Scientist: The target is a bifunctional deaminase-reductase domain-containing protein, possibly just one domain of it, and the binder is a 73-residue minibinder.

Target sequence: MSNKVVLYIAMSLDGYIARKDGSVDWLFDVEGDGGDNGYAAFYQTIGTVVMGRTTYEDVLKLSEDFPYADRPTYVLSRSEQPPAPHVQFTTEPVESLIPHLQQASDADVWIVGGGQVVQAVMEKRLLHEIEVAIIPKILGEGIPLFPEGIVPSNLKMMGTQTLGQIISIRYQVQI

Starting binder: SQLEAEQRMVERRRERQRRKIADSPAGPELAARLERIVEQARRALPILRGAGVSPLLRWFESELQELEEEAAR

Modelled complex:
Amino acid sequence: MSNKVVLYIAMSLDGYIARKDGSVDWLFDVEGDGGDNGYAAFYQTIGTVVMGRTTYEDVLKLSEDFPYADRPTYVLSRSEQPPAPHVQFTTEPVESLIPHLQQASDADVWIVGGGQVVQAVMEKRLLHEIEVAIIPKILGEGIPLFPEGIVPSNLKMMGTQTLGQIISIRYQVQI
Amino acid sequence: SQLEAEQRMVERRRERQRRKIADSPAGPELAARLERIVEQARRALPILRGAGVSPLLRWFESELQELEEEAAR
Repeated sequence: MSNKVVLYIAMSLDGYIARKDGSVDWLFDVEGDGGDNGYAAFYQTIGTVVMGRTTYEDVLKLSEDFPYADRPTYVLSRSEQPPAPHVQFTTEPVESLIPHLQQASDADVWIVGGGQVVQAVMEKRLLHEIEVAIIPKILGEGIPLFPEGIVPSNLKMMGTQTLGQIISIRYQVQI
Repeated sequence: SQLEAEQRMVERRRERQRRKIADSPAGPELAARLERIVEQARRALPILRGAGVSPLLRWFESELQELEEEAAR
């Protein structure tokens, strides 16, 4: 069984991950499962974590504890970076890096973000699975999960989970 | 758990921000706004996943910076 490259994301029913200004008012009254909405079970399937440098820096601004310290973690950077706790910086392009990590990882490879990394992985057809939480909101505009011009893909539904008013759907990405 | 780490992170930021606004003449109003900002972040964290976390964190920092600027006036 080969390790998968996975995206784990939440979006509005109409396909947005955030309002244009980043505000989160639309999530304030959303009823989930009362706990972590499946995060711990998802994280147990992950052997390696990958993120862009901006996402890494965002996490560090607010964290004394790096949330992925118990997994190999790779931070994509356009330039060499000095060593830092818990992560390896890499300038390797995704089409070289991701297959290597997929082979080397103990379990699935999780693409955390940001959006440029996610889009690059999708454009290079390196993404195998999408687990999406559908939030019961219609935003009408915002930052899309799948902007116009993204590579068309067919999906096979692999499973669903109800989390209060949220439905989480796991899709296999077809070529 | 990673969610617990994120919640501790938000709480540490709340405490730091409380100290920064404590001496402002508008302190009580700013404190109430801070609590609303923190509550929104805490409710959003378990719902958000992966790439969605960065907009939340940027929004949170932006809201806290605006509080600091108002406290300094």

What does the site look like?

Colleague: It is a mix of helices, strands and loops. Binder helix 1 lies against target Tyr39 and Pro67, and helix 2 covers target Leu27 and Phe28. The following loop reaches target Tyr8 and Ile9, while helix 3 meets target Val24, Asp58 and Leu62. All structures and effects on binding here are computed predictions, not measurements.

Scientist: The first round makes two changes, Q2W in helix 1 and A51L in helix 3. What happens?

Colleague: The modelled interface is about as good as before, so the starting design stays. Binder Trp2 keeps the glutamine's contacts with target Tyr39 and Pro67 and adds Tyr68. Binder Leu51 retains the alanine's backbone hydrogen bond to target Val112 and reaches Ile9, Ile17 and Val118. The extra hydrophobic contact brings no net gain.

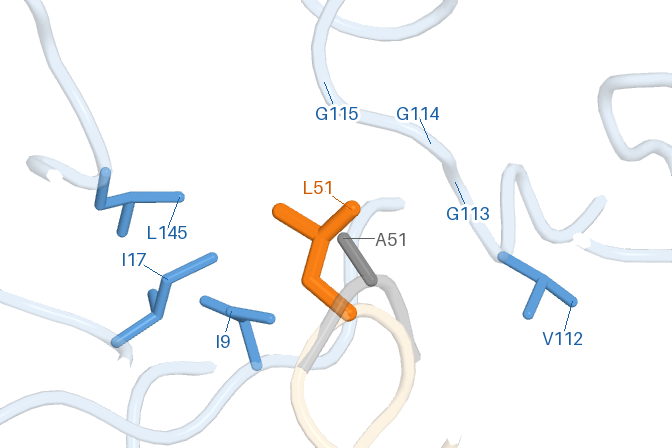
A51L near target Ile9, Ile17 and Val112, with the old side chain gray, the new one orange and target residues blue. Here and below, any dashes link polar atoms that lie close in one sampled model; the description keeps to bonds found in a majority of the models.

Scientist: What about L56M, in helix 3?

Colleague: It outperforms the start in silico by a wide margin and becomes the best design so far. Both leucine and methionine rest on target Val24, so the contacts do not explain the gain. Perhaps the flexible, unbranched methionine fits that surface more comfortably.

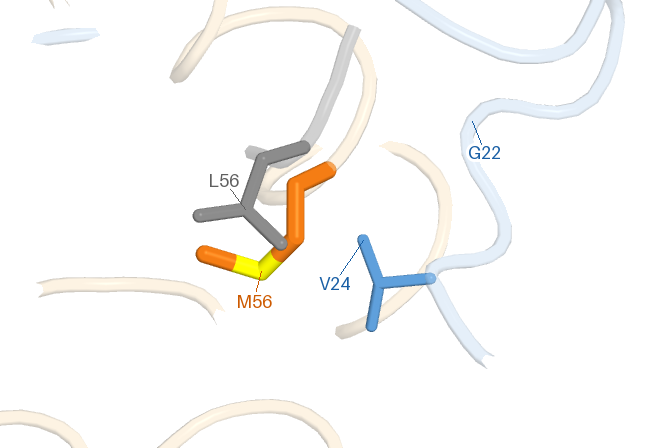
L56M beside target Gly22 and Val24.

Scientist: With Met56 in place, how does Q40I in helix 2 fare?

Colleague: It is expected to hurt, and is dropped. Binder Gln40 lies against target Phe28, and isoleucine keeps that contact while adding Asp25. A hydrocarbon may be a poor neighbour for that carboxylate. Binder Trp59 also loses touch with target Val24.

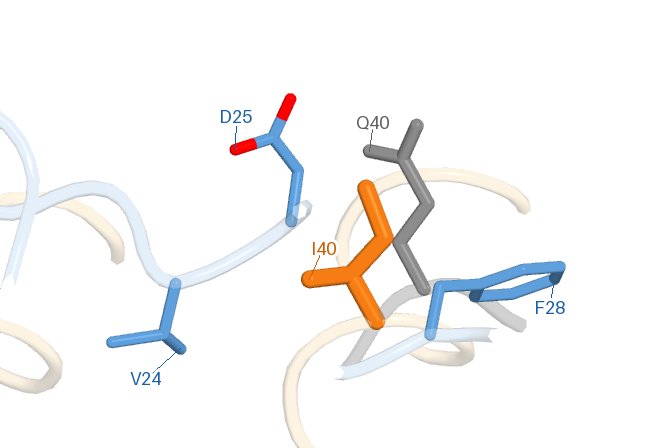
Q40I with target Val24, Asp25 and Phe28.

Scientist: And A51N with M56A, both in helix 3?

Colleague: The modelled interface deteriorates sharply, so neither is kept. Binder Asn51 hydrogen-bonds to the backbone of target Ala10, but the alanine's backbone bond to target Val112 is gone. Binder Ala56 hardly reaches target Val24, which methionine covered. Either loss could be responsible.

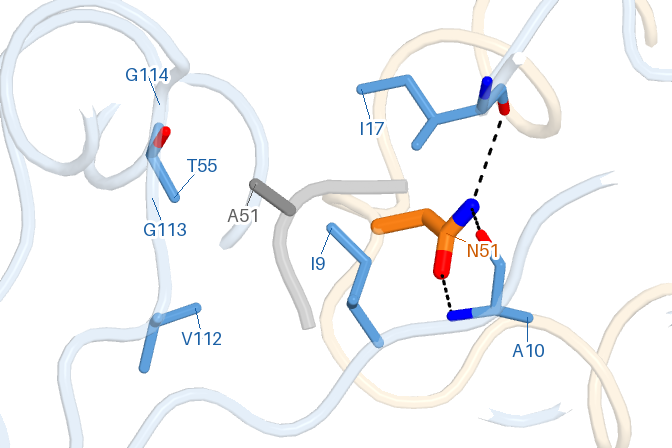
A51N among target Ile9, Ala10 and Val112.

Scientist: What does R49W do in the binder's loop?

Colleague: It underperforms badly in silico and is discarded. Binder Arg49 hydrogen-bonds to target Tyr8, Ser168 and the backbone of Asn37. Tryptophan still lies against target Tyr8 and Ile9 but makes none of those bonds. This pocket seems to need polar partners as well as bulk.

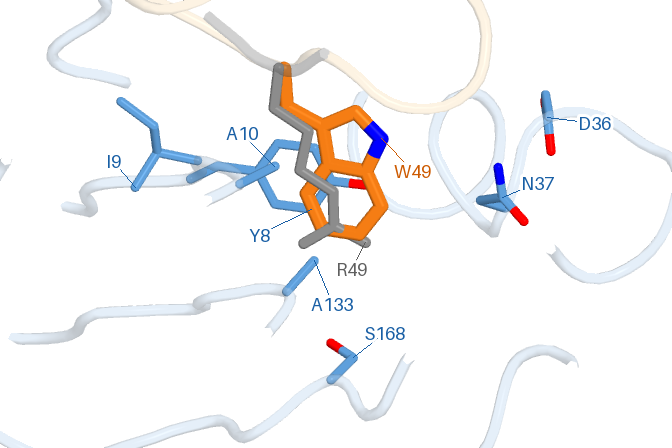
R49W with target Tyr8, Ile9, Asn37 and Ser168.

Scientist: Next is S54D with W59F, in helix 3.

Colleague: That pair is expected to hurt greatly and is not kept. The binder can no longer be placed with confidence, so only the old contacts offer clues. Binder Ser54 hydrogen-bonds to target Asp58, which could repel an aspartate. Binder Trp59 covers target Gly22, Ser23 and Val24, where phenylalanine would offer a smaller ring. Their effects cannot be separated here.

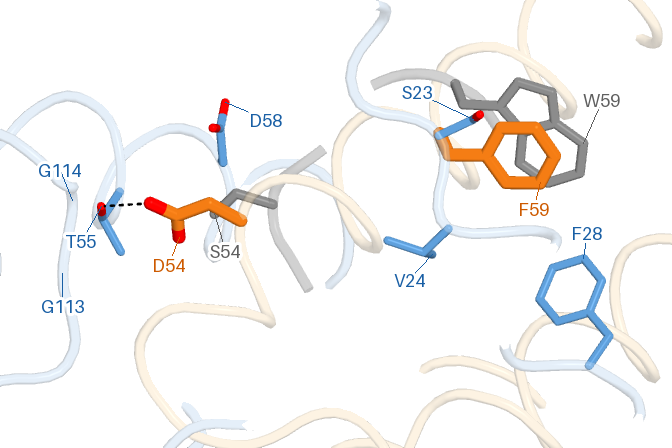
S54D and W59F with target Ser23, Val24 and Asp58.

Scientist: How about A41V and P46T in helix 2?

Colleague: They perform on a par with the best design so far in silico, and are left out. Binder position 41 only grazes target Val24, as alanine or valine. Binder Thr46 keeps the proline's hydrogen bond to target Asn37, which uses the binder's backbone and so need not depend on the side chain.

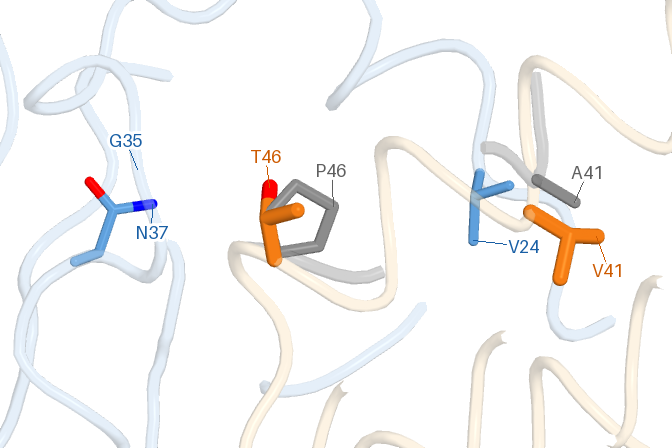
A41V and P46T near target Val24, Gly35 and Asn37.

Scientist: What follows from R49K and G50A, together in the loop?

Colleague: The modelled interface deteriorates severely, leaving no reliable placement, and both are dropped. Lysine keeps the charge of binder Arg49 but lacks the broad guanidinium group suited to bridging target Tyr8 and Asn37. Binder Gly50 sits just off target Trp110 and Val112, where a methyl group might crowd the site or strain the loop. Both explanations are conjecture.

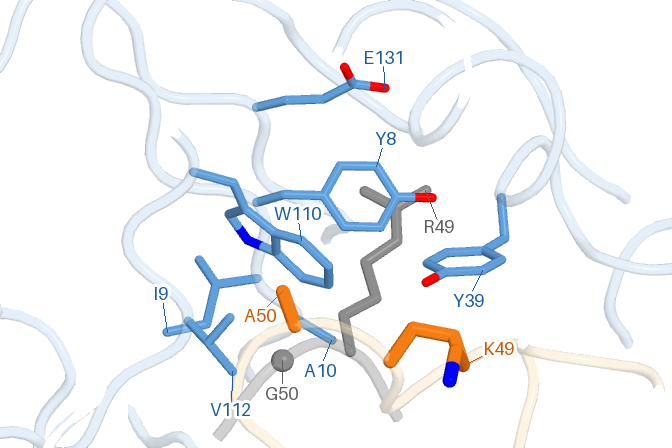
R49K and G50A with target Tyr8, Ile9, Trp110 and Val112.

Scientist: And W59L alone, in helix 3?

Colleague: It underperforms heavily in silico, again with no dependable pose, so binder Trp59 stays. Its broad, flat ring lies across target Gly22, Ser23 and Val24, and leucine presumably cannot cover that stretch. This also suggests that losing tryptophan could have been enough to explain the earlier phenylalanine round.

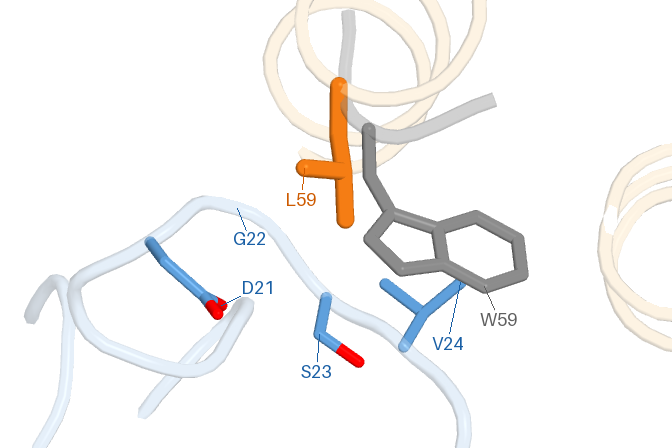
W59L beside target Asp21, Gly22, Ser23 and Val24.

Scientist: Back in helix 1, what do Q2P and A5V do?

Colleague: Together they are expected to help, and this becomes the best design so far. Binder Pro2 gives up the glutamine's hydrogen bonds to target Tyr39 and Tyr68, but nestles against both rings and Pro67 and adds Tyr43. Binder Val5 reaches target Pro67, whereas alanine only brushed Ser63. Compact nonpolar side chains appear to suit this ring-rich patch, though neither change can take sole credit.

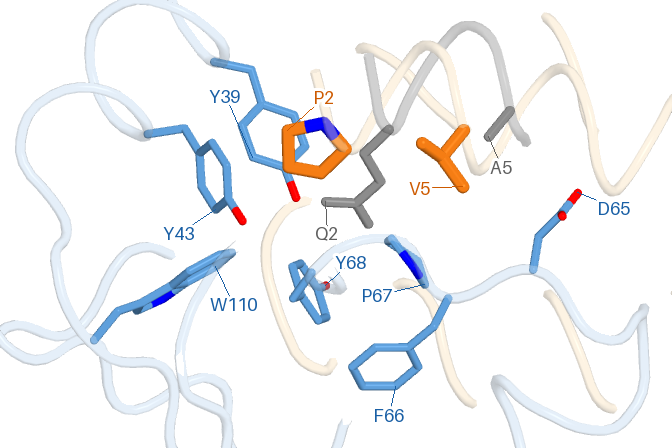
Q2P and A5V with target Tyr39, Tyr43, Pro67 and Tyr68.

Scientist: On that design, how does P46N in helix 2 do?

Colleague: The modelled interface deteriorates, so proline is retained. Binder Asn46 preserves the backbone bond to target Asn37 and adds a hydrogen bond to the backbone of Gly35. Binder Arg49 loses its bond to target Ser168, but that also happened with the threonine pair at no evident cost. The contacts leave this result unexplained.

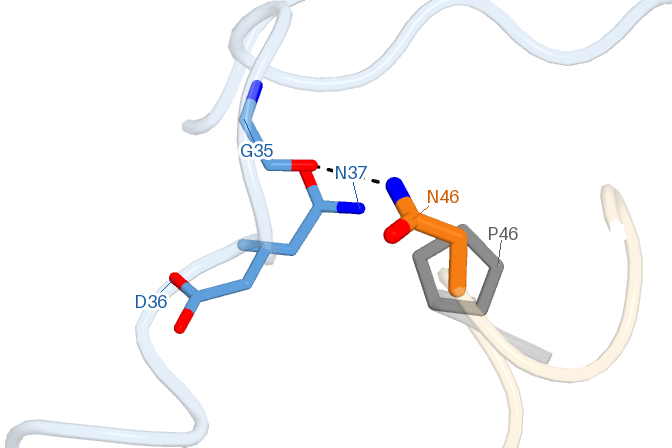
P46N next to target Gly35, Asp36 and Asn37.

Scientist: What about S54N in helix 3?

Colleague: It is expected to make little difference, and serine stays. Like serine, binder Asn54 hydrogen-bonds to target Asp58, and it adds a bond to the backbone of Thr55. Either neutral polar residue seems acceptable beside that acid.

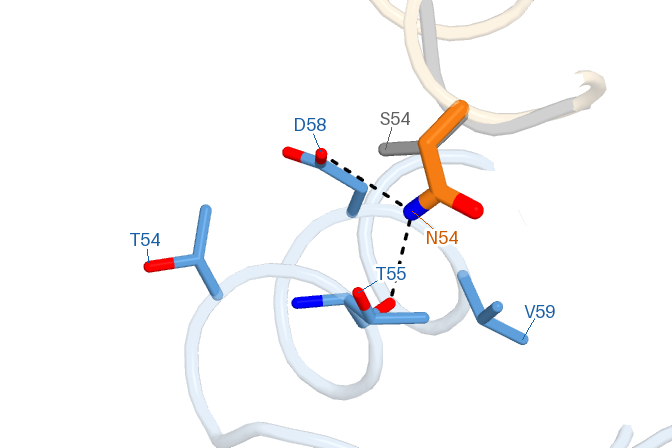
S54N with target Thr55 and Asp58.

Scientist: Then E6D in helix 1 with E39L in helix 2?

Colleague: The modelled interface holds level, and neither is adopted. The shorter binder Asp6 largely withdraws from target Pro67, which glutamate touched. Binder Leu39 leans on target Phe28 just as glutamate did. Both positions may be tolerant, or the effects may cancel.

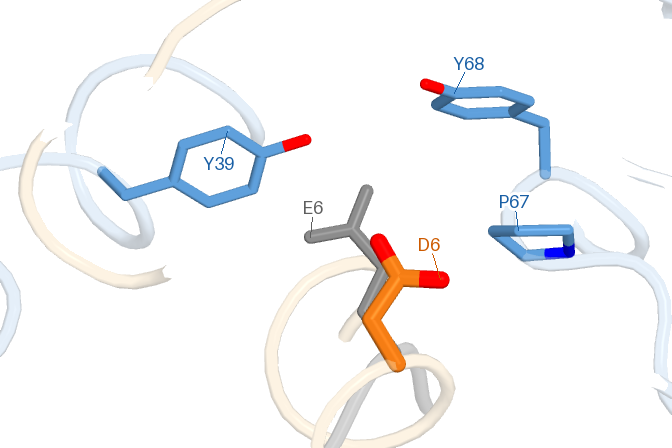
E6D near target Tyr39, Pro67 and Tyr68.

Scientist: How do A51E and P55I fare in helix 3?

Colleague: The pair outperforms the best design so far in silico and replaces it. Binder Glu51 keeps the backbone bond to target Val112, lies against Ile17 and Gly114, and adds a hydrogen bond to Thr55. Binder Ile55 keeps the proline's contacts with target Ala18 and Ile143 and also reaches Ile17. The gain could come from the new polar bond, the fuller hydrophobic packing or both.

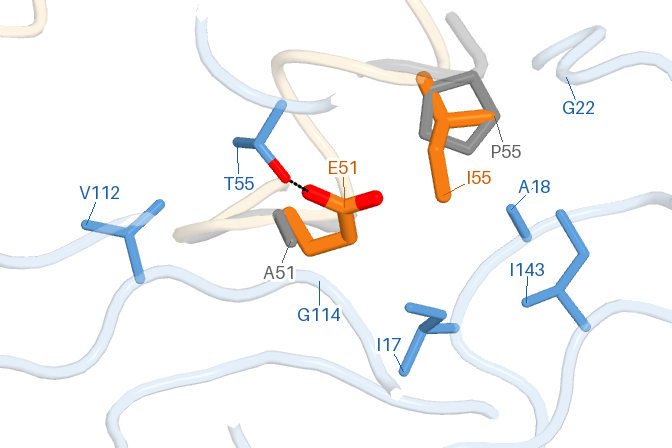
A51E and P55I with target Ile17, Ala18, Thr55, Val112 and Ile143.

Scientist: And R12I, in helix 1?

Colleague: No real change in binding is expected, so arginine stays. Binder Arg12 forms a salt bridge with target Asp65, which isoleucine scarcely touches. Binder Arg8 takes up a salt bridge with that same aspartate, which may compensate.

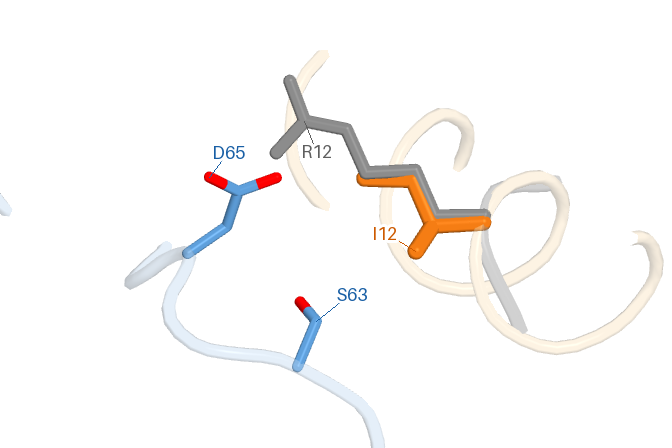
R12I near target Ser63 and Asp65.

Scientist: Which design comes out best overall?

Colleague: The one carrying Q2P, A5V, A51E, P55I and L56M. It far outperforms the start in silico, and its interface is predicted with confidence.

Final binder: SPLEVEQRMVERRRERQRRKIADSPAGPELAARLERIVEQARRALPILRGEGVSIMLRWFESELQELEEEAAR

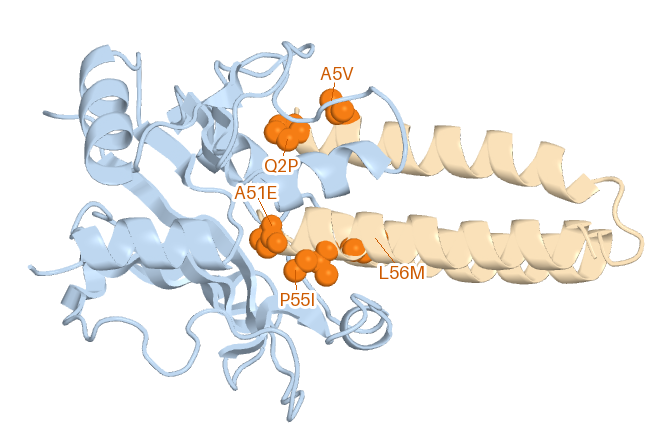
The whole final complex, with the target pale blue, the binder pale orange and side chains that differ from the start as orange spheres.

Scientist: So what does this target want from a binder?

Colleague: The predictions favor arginine at binder position 49, bonding to target Tyr8 and the Asn37 backbone, tryptophan at 59 across target Gly22 to Val24, and methionine at 56 against target Val24. As pairs, they favor binder Pro2 and Val5 at the patch of target tyrosines and Pro67, and binder Glu51 and Ile55 around target Ile17, with the backbone bond to target Val112 intact. Binder position 54 accepts serine or asparagine beside target Asp58. Binder Ile47 contacts target Leu27, Val30, Ile135 and Ile166, though it was never varied.

The predictions disfavor replacing binder Arg49 or shrinking Trp59, and also isoleucine at binder position 40 and asparagine at 46. Binder Ala50, Asn51, Asp54 and Ala56 call for caution, although each appears only alongside another change. Added contacts alone are a poor guide, since several changes gain them without any predicted benefit.